# Nanobody variants against an HTH deoR-type domain-containing protein

The target was an HTH (helix-turn-helix) deoR-type domain-containing protein from Enterobacterales, possibly a single domain of the full protein. Its site comprised a helical surface bearing arginines and uncharged side chains, together with nearby loop residues and a tryptophan on a strand.

Target sequence: MARMATMKASRCRQRVTGQGERLIRLTMALFYGQTISVRYIIRQFDVSPRTARRDLTHLAFVLESAGPHRWRLAPSLKP

The starting binder was a nanobody (VHH) of 120 residues: ELQLVESGGGLVQAGGSLTVSCAASGDVDTIISMGWSRQAPGKERELVAEINNYGNIKYADTVKGRFTISRDNAKNTLYLQMNSLKPEDTAMYYCAATYIDDEGDKAYHWGQGTQVTVSG

Predicted structure:
């Protein structure tokens, strides 16, 4: 798309989605039953593996394991 | 990588006080909680106190009211203030962290420990 290409050219690749927005969107996805992972966060937000680990770290208090490398909303936080 | 270094252990008289410290370095932004465990000779390691990134704290019943855990996020240093010490508190005290590893899984890391000895 021409507008998207123009934006990328003028606004050098950087974290377009800030940490606050990422954490809100991840929380919403978890609330609606989706599982998340480091790989999911990298692909969804085009962030580094380290940034994805930090995002998970901030969310860990509301997460439980959903298998290897995957996380879902912890049962105690499902009203 | 994550590194944890304990300090501040020593010999103290019963009824006395002592503070042990744990300096964290390296991948500190992946830590989700930190805590203290202890192991006395011939006994299993037991959790003493834990604090998460949001300041929620848990204590073992055996130390509640006597020990206070705290964390200085600017220095990445965990503290355990131990008051009213008893001979049964004698143990090797280990700093521990729960963190998110490179694979995105919960993992555990321990320091080398610092000895606390309560005499008499």
């Amino acid at each position: 798309m021409a507008r998207m290409a123009t934006m990328k050219a003028s606004r050098c690749r950087q974290r377009v989605t800030g940490q606050g927005e990422r954490l809100i969107r991840l929380t919403m996805a978890l609330f609606y039953g989706q599982t998340i992972s480091v790989r999911y966060i990298i692909r969804q937000f085009d962030v580094s593996p380290r940034t994805a680990r930090r995002d998970l770290t901030h969310l860990a208090f509301v997460l439980e394991s959903a298998g290897p490398h995957r996380w879902r909303l912890a049962p105690s936080l499902k009203p | 990588e994550l590194q944890l270094v304990e300090s501040g252990g020593g010999l103290v008289q019963a009824g006395g006080s002592l503070t042990v410290s744990c300096a964290a370095s390296g991948d500190v932004d992946t830590i989700i909680s930190m805590g203290w465990s202890r192991q006395a000779p011939g006994k299993e390691r037991e959790l003493v106190a834990e604090i998460n990134n949001y300041g929620n704290i848990k204590y073992a019943d055996t130390v509640k009211g006597r020990f206070t855990i705290s964390r200085d996020n600017a220095k990445n240093t965990l503290y355990l203030q131990m008051n009213s010490l008893k001979p049964e508190d004698t143990a090797m005290y280990y700093c521990a962290a729960t963190y998110i590893d490179d694979e995105g899984d919960k993992a555990y890391h321990w320091g080398q420990g610092t000895q606390v000895t309560v005499s008499g």

Residues are numbered sequentially along each chain, not by an antibody scheme, and CDR1 to CDR3 are the nanobody's binding loops. All structures were predicted, and every change in binding was computed from them rather than measured. Each variant carried one replacement and was compared with the baseline, meaning the best design up to that point.

1. K106Y put a tyrosine in place of the binder's Lys106, a CDR3 residue that lay against the target's Trp71. The variant ranked far worse than the starting design, which remained the baseline. It could not be placed reliably on the target, so no new contacts could be read. A lysine can lay its flexible chain along a tryptophan ring, and the stiffer, wider tyrosine may not have fitted the same space.

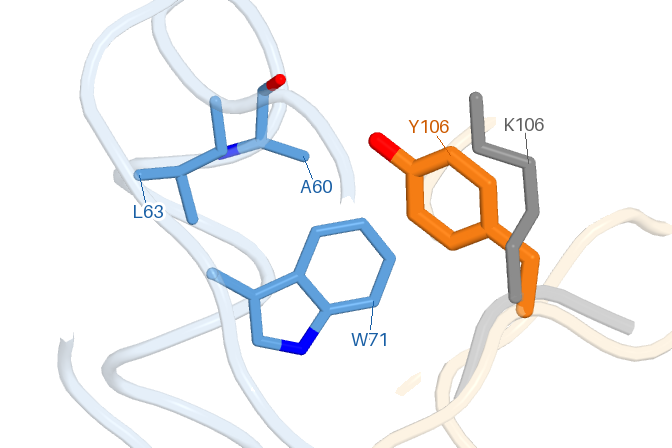
K106Y is shown with the old side chain in gray, the new one in orange and the target's Ala60, Leu63 and Trp71 in blue. Dashes in these pictures mark polar contacts in a single prediction; the text follows the consensus of the predictions, so the two can differ.

2. D105L replaced Asp105 in CDR3, which rested on the target's His69 and hydrogen-bonded to both its side chain and its backbone. This ranked far worse and was set aside. The prediction gave no dependable arrangement of the complex. Leucine is close to aspartate in size and shape, but its side chain cannot form hydrogen bonds, so the likely cost was the polar attachment to this target loop.

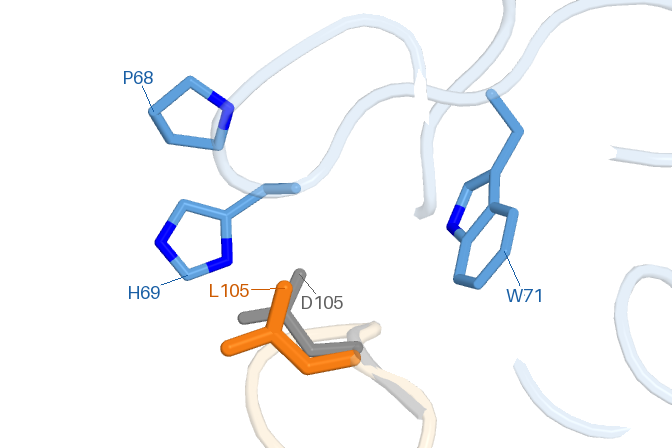
D105L is drawn beside the target's Pro68, His69 and Trp71.

3. D27R reversed the charge of Asp27 in CDR1, which formed a salt bridge with the target's Arg50. The result ranked worse, and the aspartate stayed. The binder's position on the target was uncertain, leaving only chemistry to go on: an arginine here would presumably turn an attraction into a repulsion between positive charges.

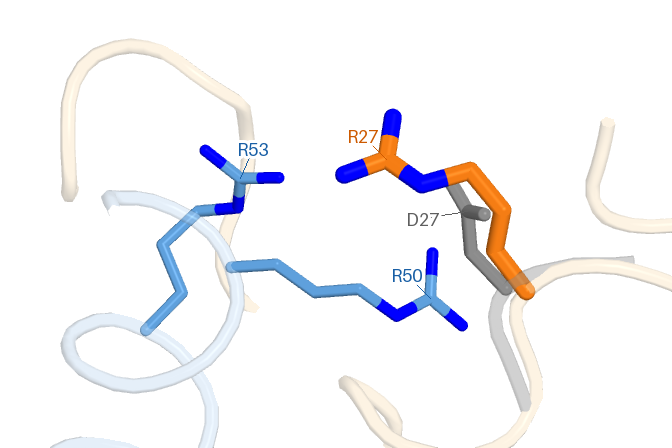
D27R appears with the target's Arg50 and Arg53.

4. D102E lengthened the side chain of Asp102 in CDR3, a salt-bridge partner of the target's Arg53, by one methylene group. The variant ranked better and became the baseline. Glu102 only grazed that arginine and the salt bridge was gone, so the contacts did not explain the gain. Possibly the short aspartate, with its charge close to the main chain, had suited the shape of the loop less well.

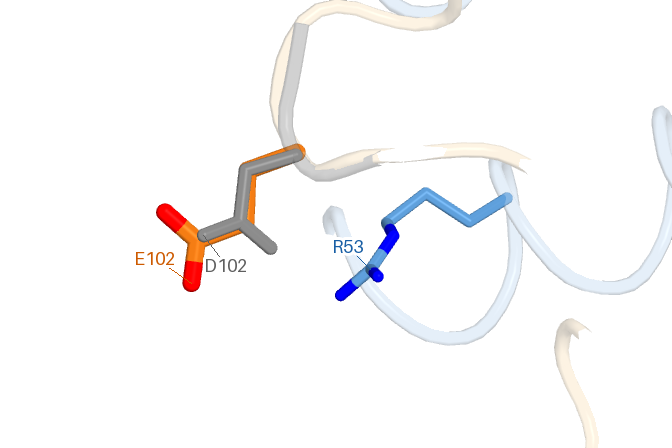
D102E is shown next to the target's Arg53.

5. E102Y exchanged the binder's new Glu102, with its marginal contact to the target's Arg53, for an aromatic residue. The ranking stayed about level, and glutamate was retained. Tyr102 lay against the arginine, but the added contact brought no evident benefit. This suggested that the position did not need a negative charge and had room for quite different side chains larger than aspartate.

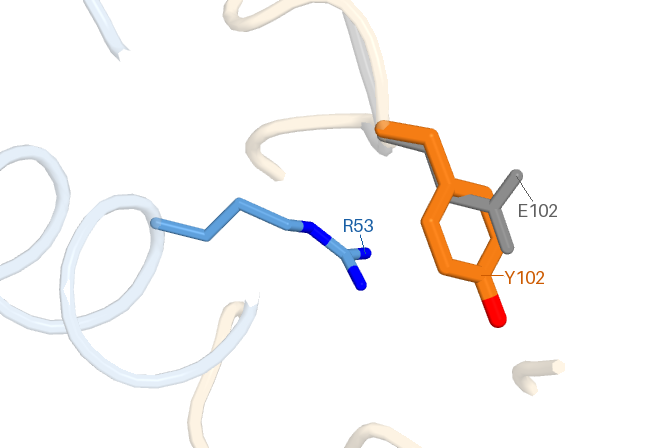
E102Y is drawn with the target's Arg53.

6. I100T placed a smaller, polar residue at Ile100 in CDR3. The isoleucine nestled against the target's Arg53, Leu56 and Thr57, while its backbone hydrogen-bonded to that arginine. The variant ranked far worse and was dropped. Thr100 kept the backbone bond and added a hydrogen bond to Thr57, but the packing vanished, as did the backbone bond from the binder's Glu103 to the target's His69. A new polar contact apparently could not make up for lost nonpolar contact with the helix.

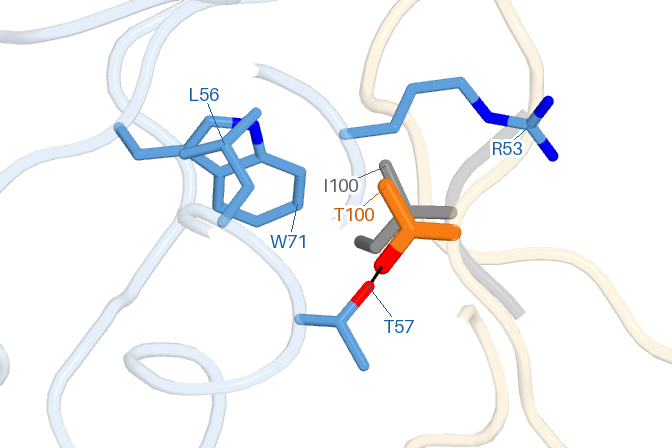
I100T is shown among the target's Arg53, Leu56, Thr57 and Trp71.

7. E103I altered Glu103 in CDR3, which leaned on the target's His69 and bonded to it through its own backbone. It ranked worse, leaving the baseline as it was. Ile103 still touched the histidine, but the backbone hydrogen bond was missing, and the binder's Ile100 no longer reached the target's Leu56. Isoleucine branches at the beta carbon, next to the main chain, which may have restricted the loop and shifted its neighbours.

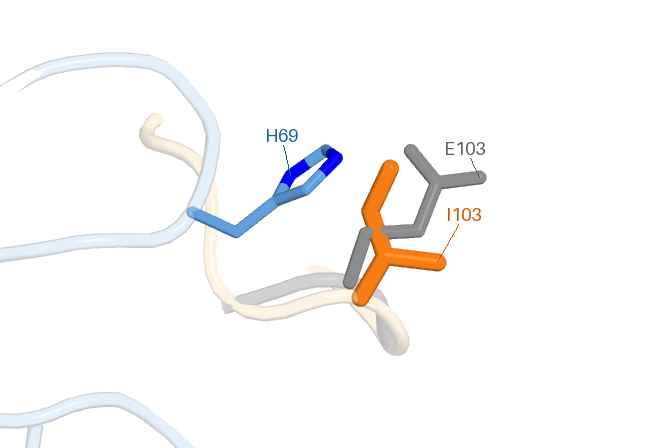
E103I appears beside the target's His69.

8. D29S removed the charge from Asp29 in CDR1, which made salt bridges with the target's Arg50 and Arg54 and also packed against the latter. The serine variant ranked worse and was not kept. Ser29 stayed in contact with the target's Arg54, but the salt bridges were lost, along with the contact between the binder's Ile100 and the target's Leu56. A neutral hydroxyl was probably a poor substitute for a carboxylate on so positive a patch.

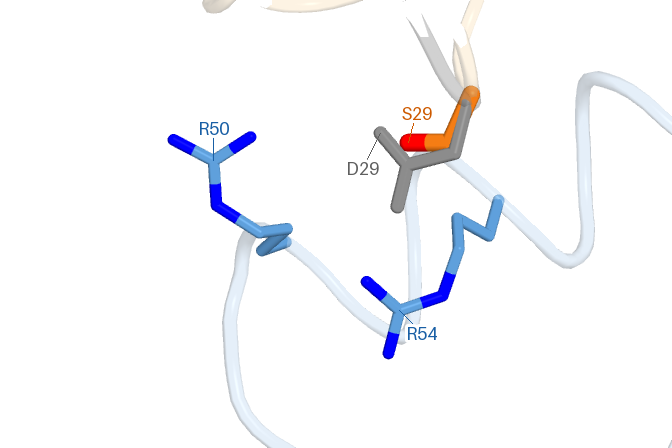
D29S is drawn with the target's Arg50 and Arg54.

9. I100E introduced an acid at the binder's Ile100, whose side chain met the target's Arg53, Leu56 and Thr57 and whose backbone bonded to the arginine. Against the baseline it ranked far worse, so isoleucine remained. No trustworthy model of the complex emerged. Although an arginine was nearby, burying a charge beside leucine would be costly. Together with the threonine result, this pointed to a need for a hydrophobic side chain.

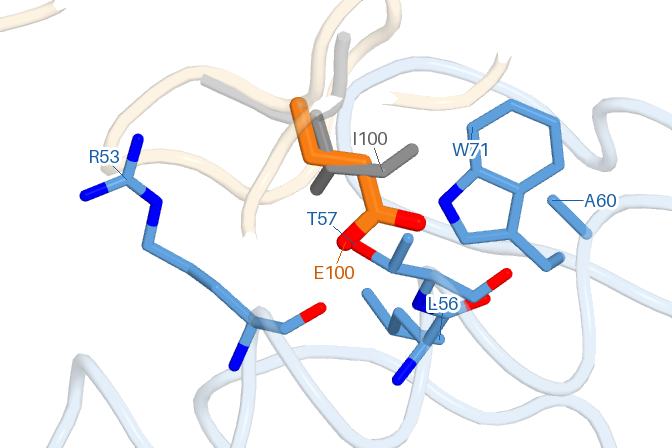
The I100E variant is laid onto the earlier design's pose, with the target's Arg53, Leu56, Thr57, Ala60 and Trp71.

10. E103M swapped the binder's Glu103, with its packing and backbone hydrogen bond to the target's His69, for an uncharged residue of similar length. The variant ranked about the same, and the baseline did not change. Met103 preserved both kinds of contact. Since methionine is also nonpolar, the earlier setback with isoleucine more likely came from its shape than from the loss of charge.

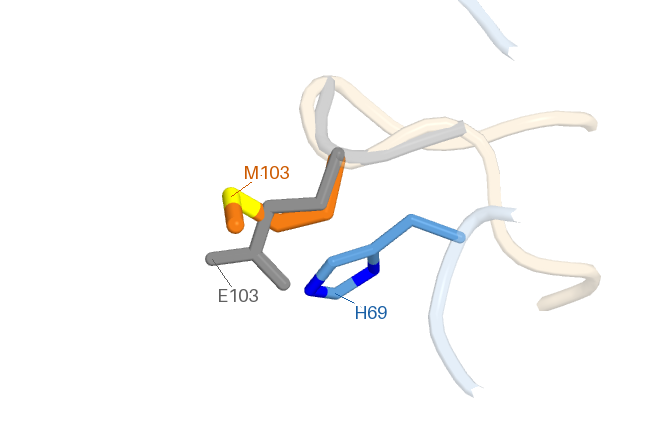
E103M is shown against the target's His69.

11. E103R gave the opposite charge to the same binder residue, Glu103, which lay on the target's His69 and made a backbone bond to it. Again the ranking hardly moved, and glutamate was carried forward. Arg103 reproduced the original contacts. Acidic, neutral and basic residues had now served about equally, so what seemed to matter was a flexible side chain, unbranched near the backbone, that left the hydrogen bond intact.

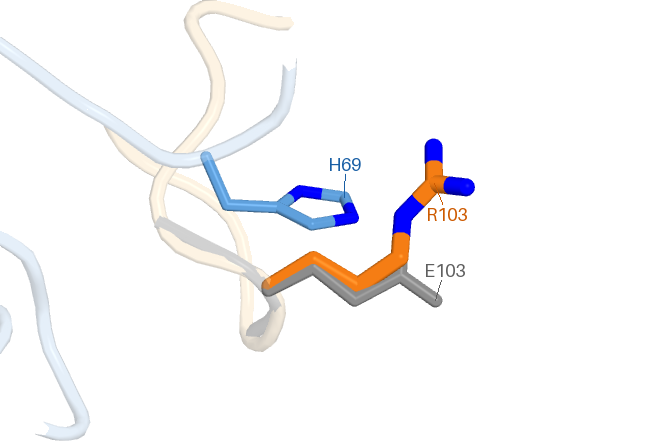
E103R appears with the target's His69.

12. Y54R replaced Tyr54 in CDR2, which sat against the target's Phe61 and hydrogen-bonded to the backbone of the target's His58. This variant ranked better and became the baseline, now carrying D102E+Y54R. The binder's Arg54 kept the Phe61 contact but not the hydrogen bond. Elsewhere, the binder's Asn53 gained a bond to the backbone of the target's Thr57, and its Asp27 and Asp29 settled against the target's Arg50. Attraction between a cation and an aromatic ring may have helped, as may a small reseating of the binder.

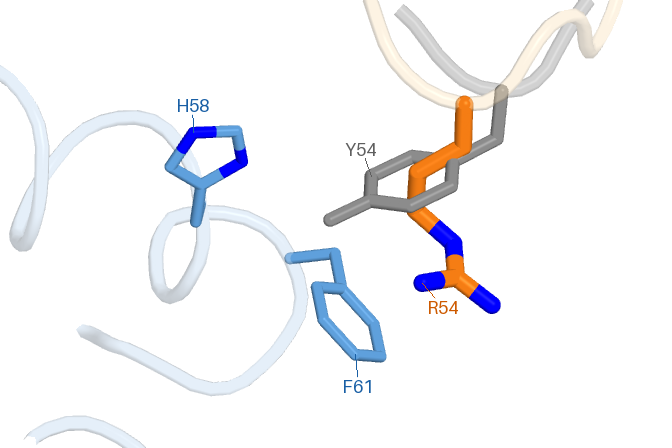
Y54R is drawn beside the target's His58 and Phe61.

13. N53K put a lysine at Asn53 in CDR2, which had just acquired its hydrogen bond to the backbone of the target's Thr57. It ranked worse than the new baseline and was discarded. Lys53 lay along the target's Thr57 and His58 without making that bond, and the binder's Asp27 lost its packing against the target's Arg50. The longer side chain probably could not bring its polar end to the spot that the amide had occupied.

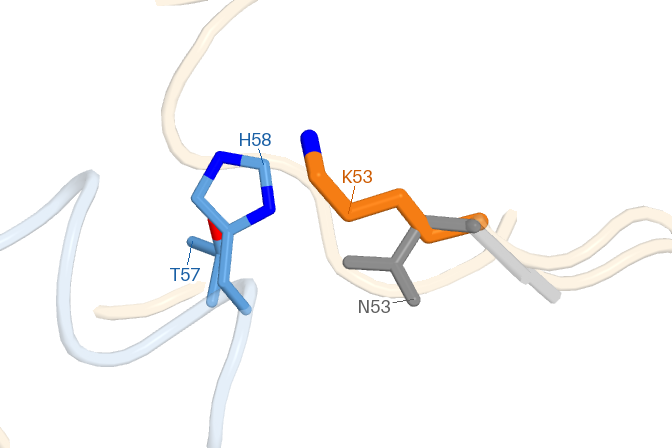
N53K is shown with the target's Thr57 and His58.

14. N53T substituted a short, branched polar residue for the binder's Asn53, the hydrogen-bond partner of the target's Thr57 backbone. This too ranked worse, and asparagine stayed. Thr53 made no consistent contact with the target, and neither Asp27 nor Asp29 in CDR1 packed against the target's Arg50 any longer. With a longer and a shorter residue both missing the bond, asparagine's particular reach seemed to be what counted.

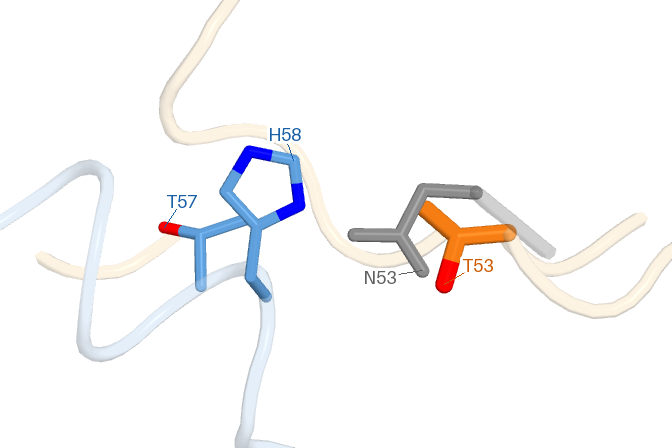
N53T appears near the target's Thr57 and His58.

15. D101N turned Asp101 in CDR3, whose backbone hydrogen-bonded to the target's Arg53, into the corresponding neutral amide. The variant ranked better, making D102E+Y54R+D101N the baseline. Asn101 made the same backbone bond, and the binder's Thr30 gained one to the target's Thr57. The local contacts did not account for the improvement. Removing a charge from a very acidic stretch of CDR3 may have eased repulsion within the loop.

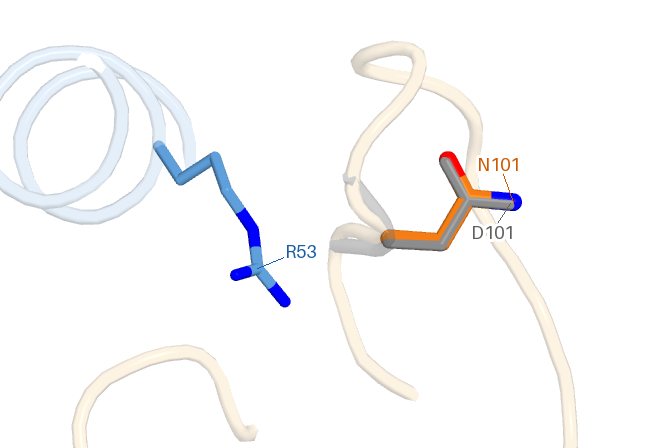
D101N is drawn next to the target's Arg53.

16. I32K brought a long, charged side chain to Ile32 in CDR1, which touched the target's Ala60. The ranking was far worse, and the baseline stood. Lys32 still reached the alanine, but the binder's Ile100 came away from the target's Leu56. An alanine methyl group offers nothing to offset a partly buried charge, so the lysine probably unsettled this nonpolar part of the interface.

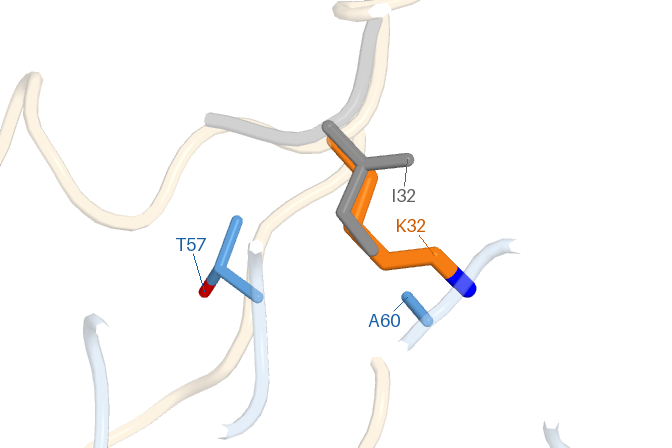
I32K is shown beside the target's Thr57 and Ala60.

17. D105L was made again, this time on the updated baseline, where the binder's Asp105 still rested on the target's His69 and hydrogen-bonded to its side chain and backbone. Once more it ranked far worse and was rejected. Leu105 touched the histidine but formed no hydrogen bonds. In CDR1, Ile32 gained contact with the target's Thr57, while Thr30 lost its backbone bond to that residue. This supported the inference that packing alone could not replace the aspartate's polar contacts.

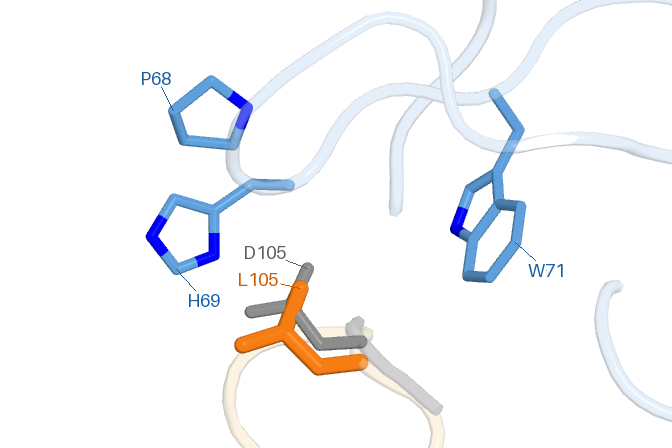
D105L appears with the target's Pro68, His69 and Trp71.

The best design overall was variant 15, carrying Y54R+D101N+D102E. It ranked far better than the starting design, and its interface was predicted with confidence.

Final sequence: ELQLVESGGGLVQAGGSLTVSCAASGDVDTIISMGWSRQAPGKERELVAEINNRGNIKYADTVKGRFTISRDNAKNTLYLQMNSLKPEDTAMYYCAATYINEEGDKAYHWGQGTQVTVSG

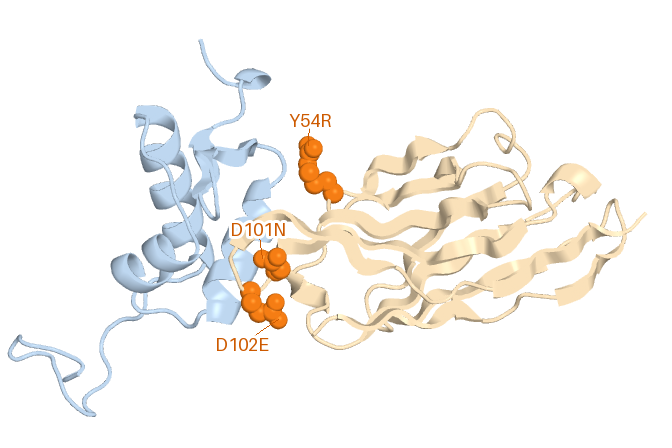
The whole final complex is shown with the target in pale blue, the binder in pale orange and the side chains that differ from the start as orange spheres.

Against this target, the predictions favored a hydrophobic patch on the binder supported by well-placed polar groups. The binder's Ile100 covered the target's Arg53, Leu56 and Thr57, and its Ile32 met the target's Ala60. In CDR3, the preferred residues were Asp105 for hydrogen bonding to the target's His69 and Lys106 for lying along the target's Trp71. In CDR1, acids at positions 27 and 29 matched the target's Arg50, Arg53 and Arg54. In CDR2, the predictions favored asparagine at 53 for the backbone of the target's Thr57, and arginine over tyrosine at 54 against the target's Phe61.

Other CDR3 positions seemed to need no negative charge. Asparagine outranked aspartate at 101, glutamate and tyrosine were comparable at 102, and glutamate, methionine and arginine all preserved the backbone bond at 103. The predictions weighed most heavily against a polar or charged residue at binder position 100, lysine at 32, leucine at 105 and tyrosine at 106. They also disfavored losing either of those CDR1 acids, replacing Asn53 with lysine or threonine, and placing beta-branched isoleucine at 103.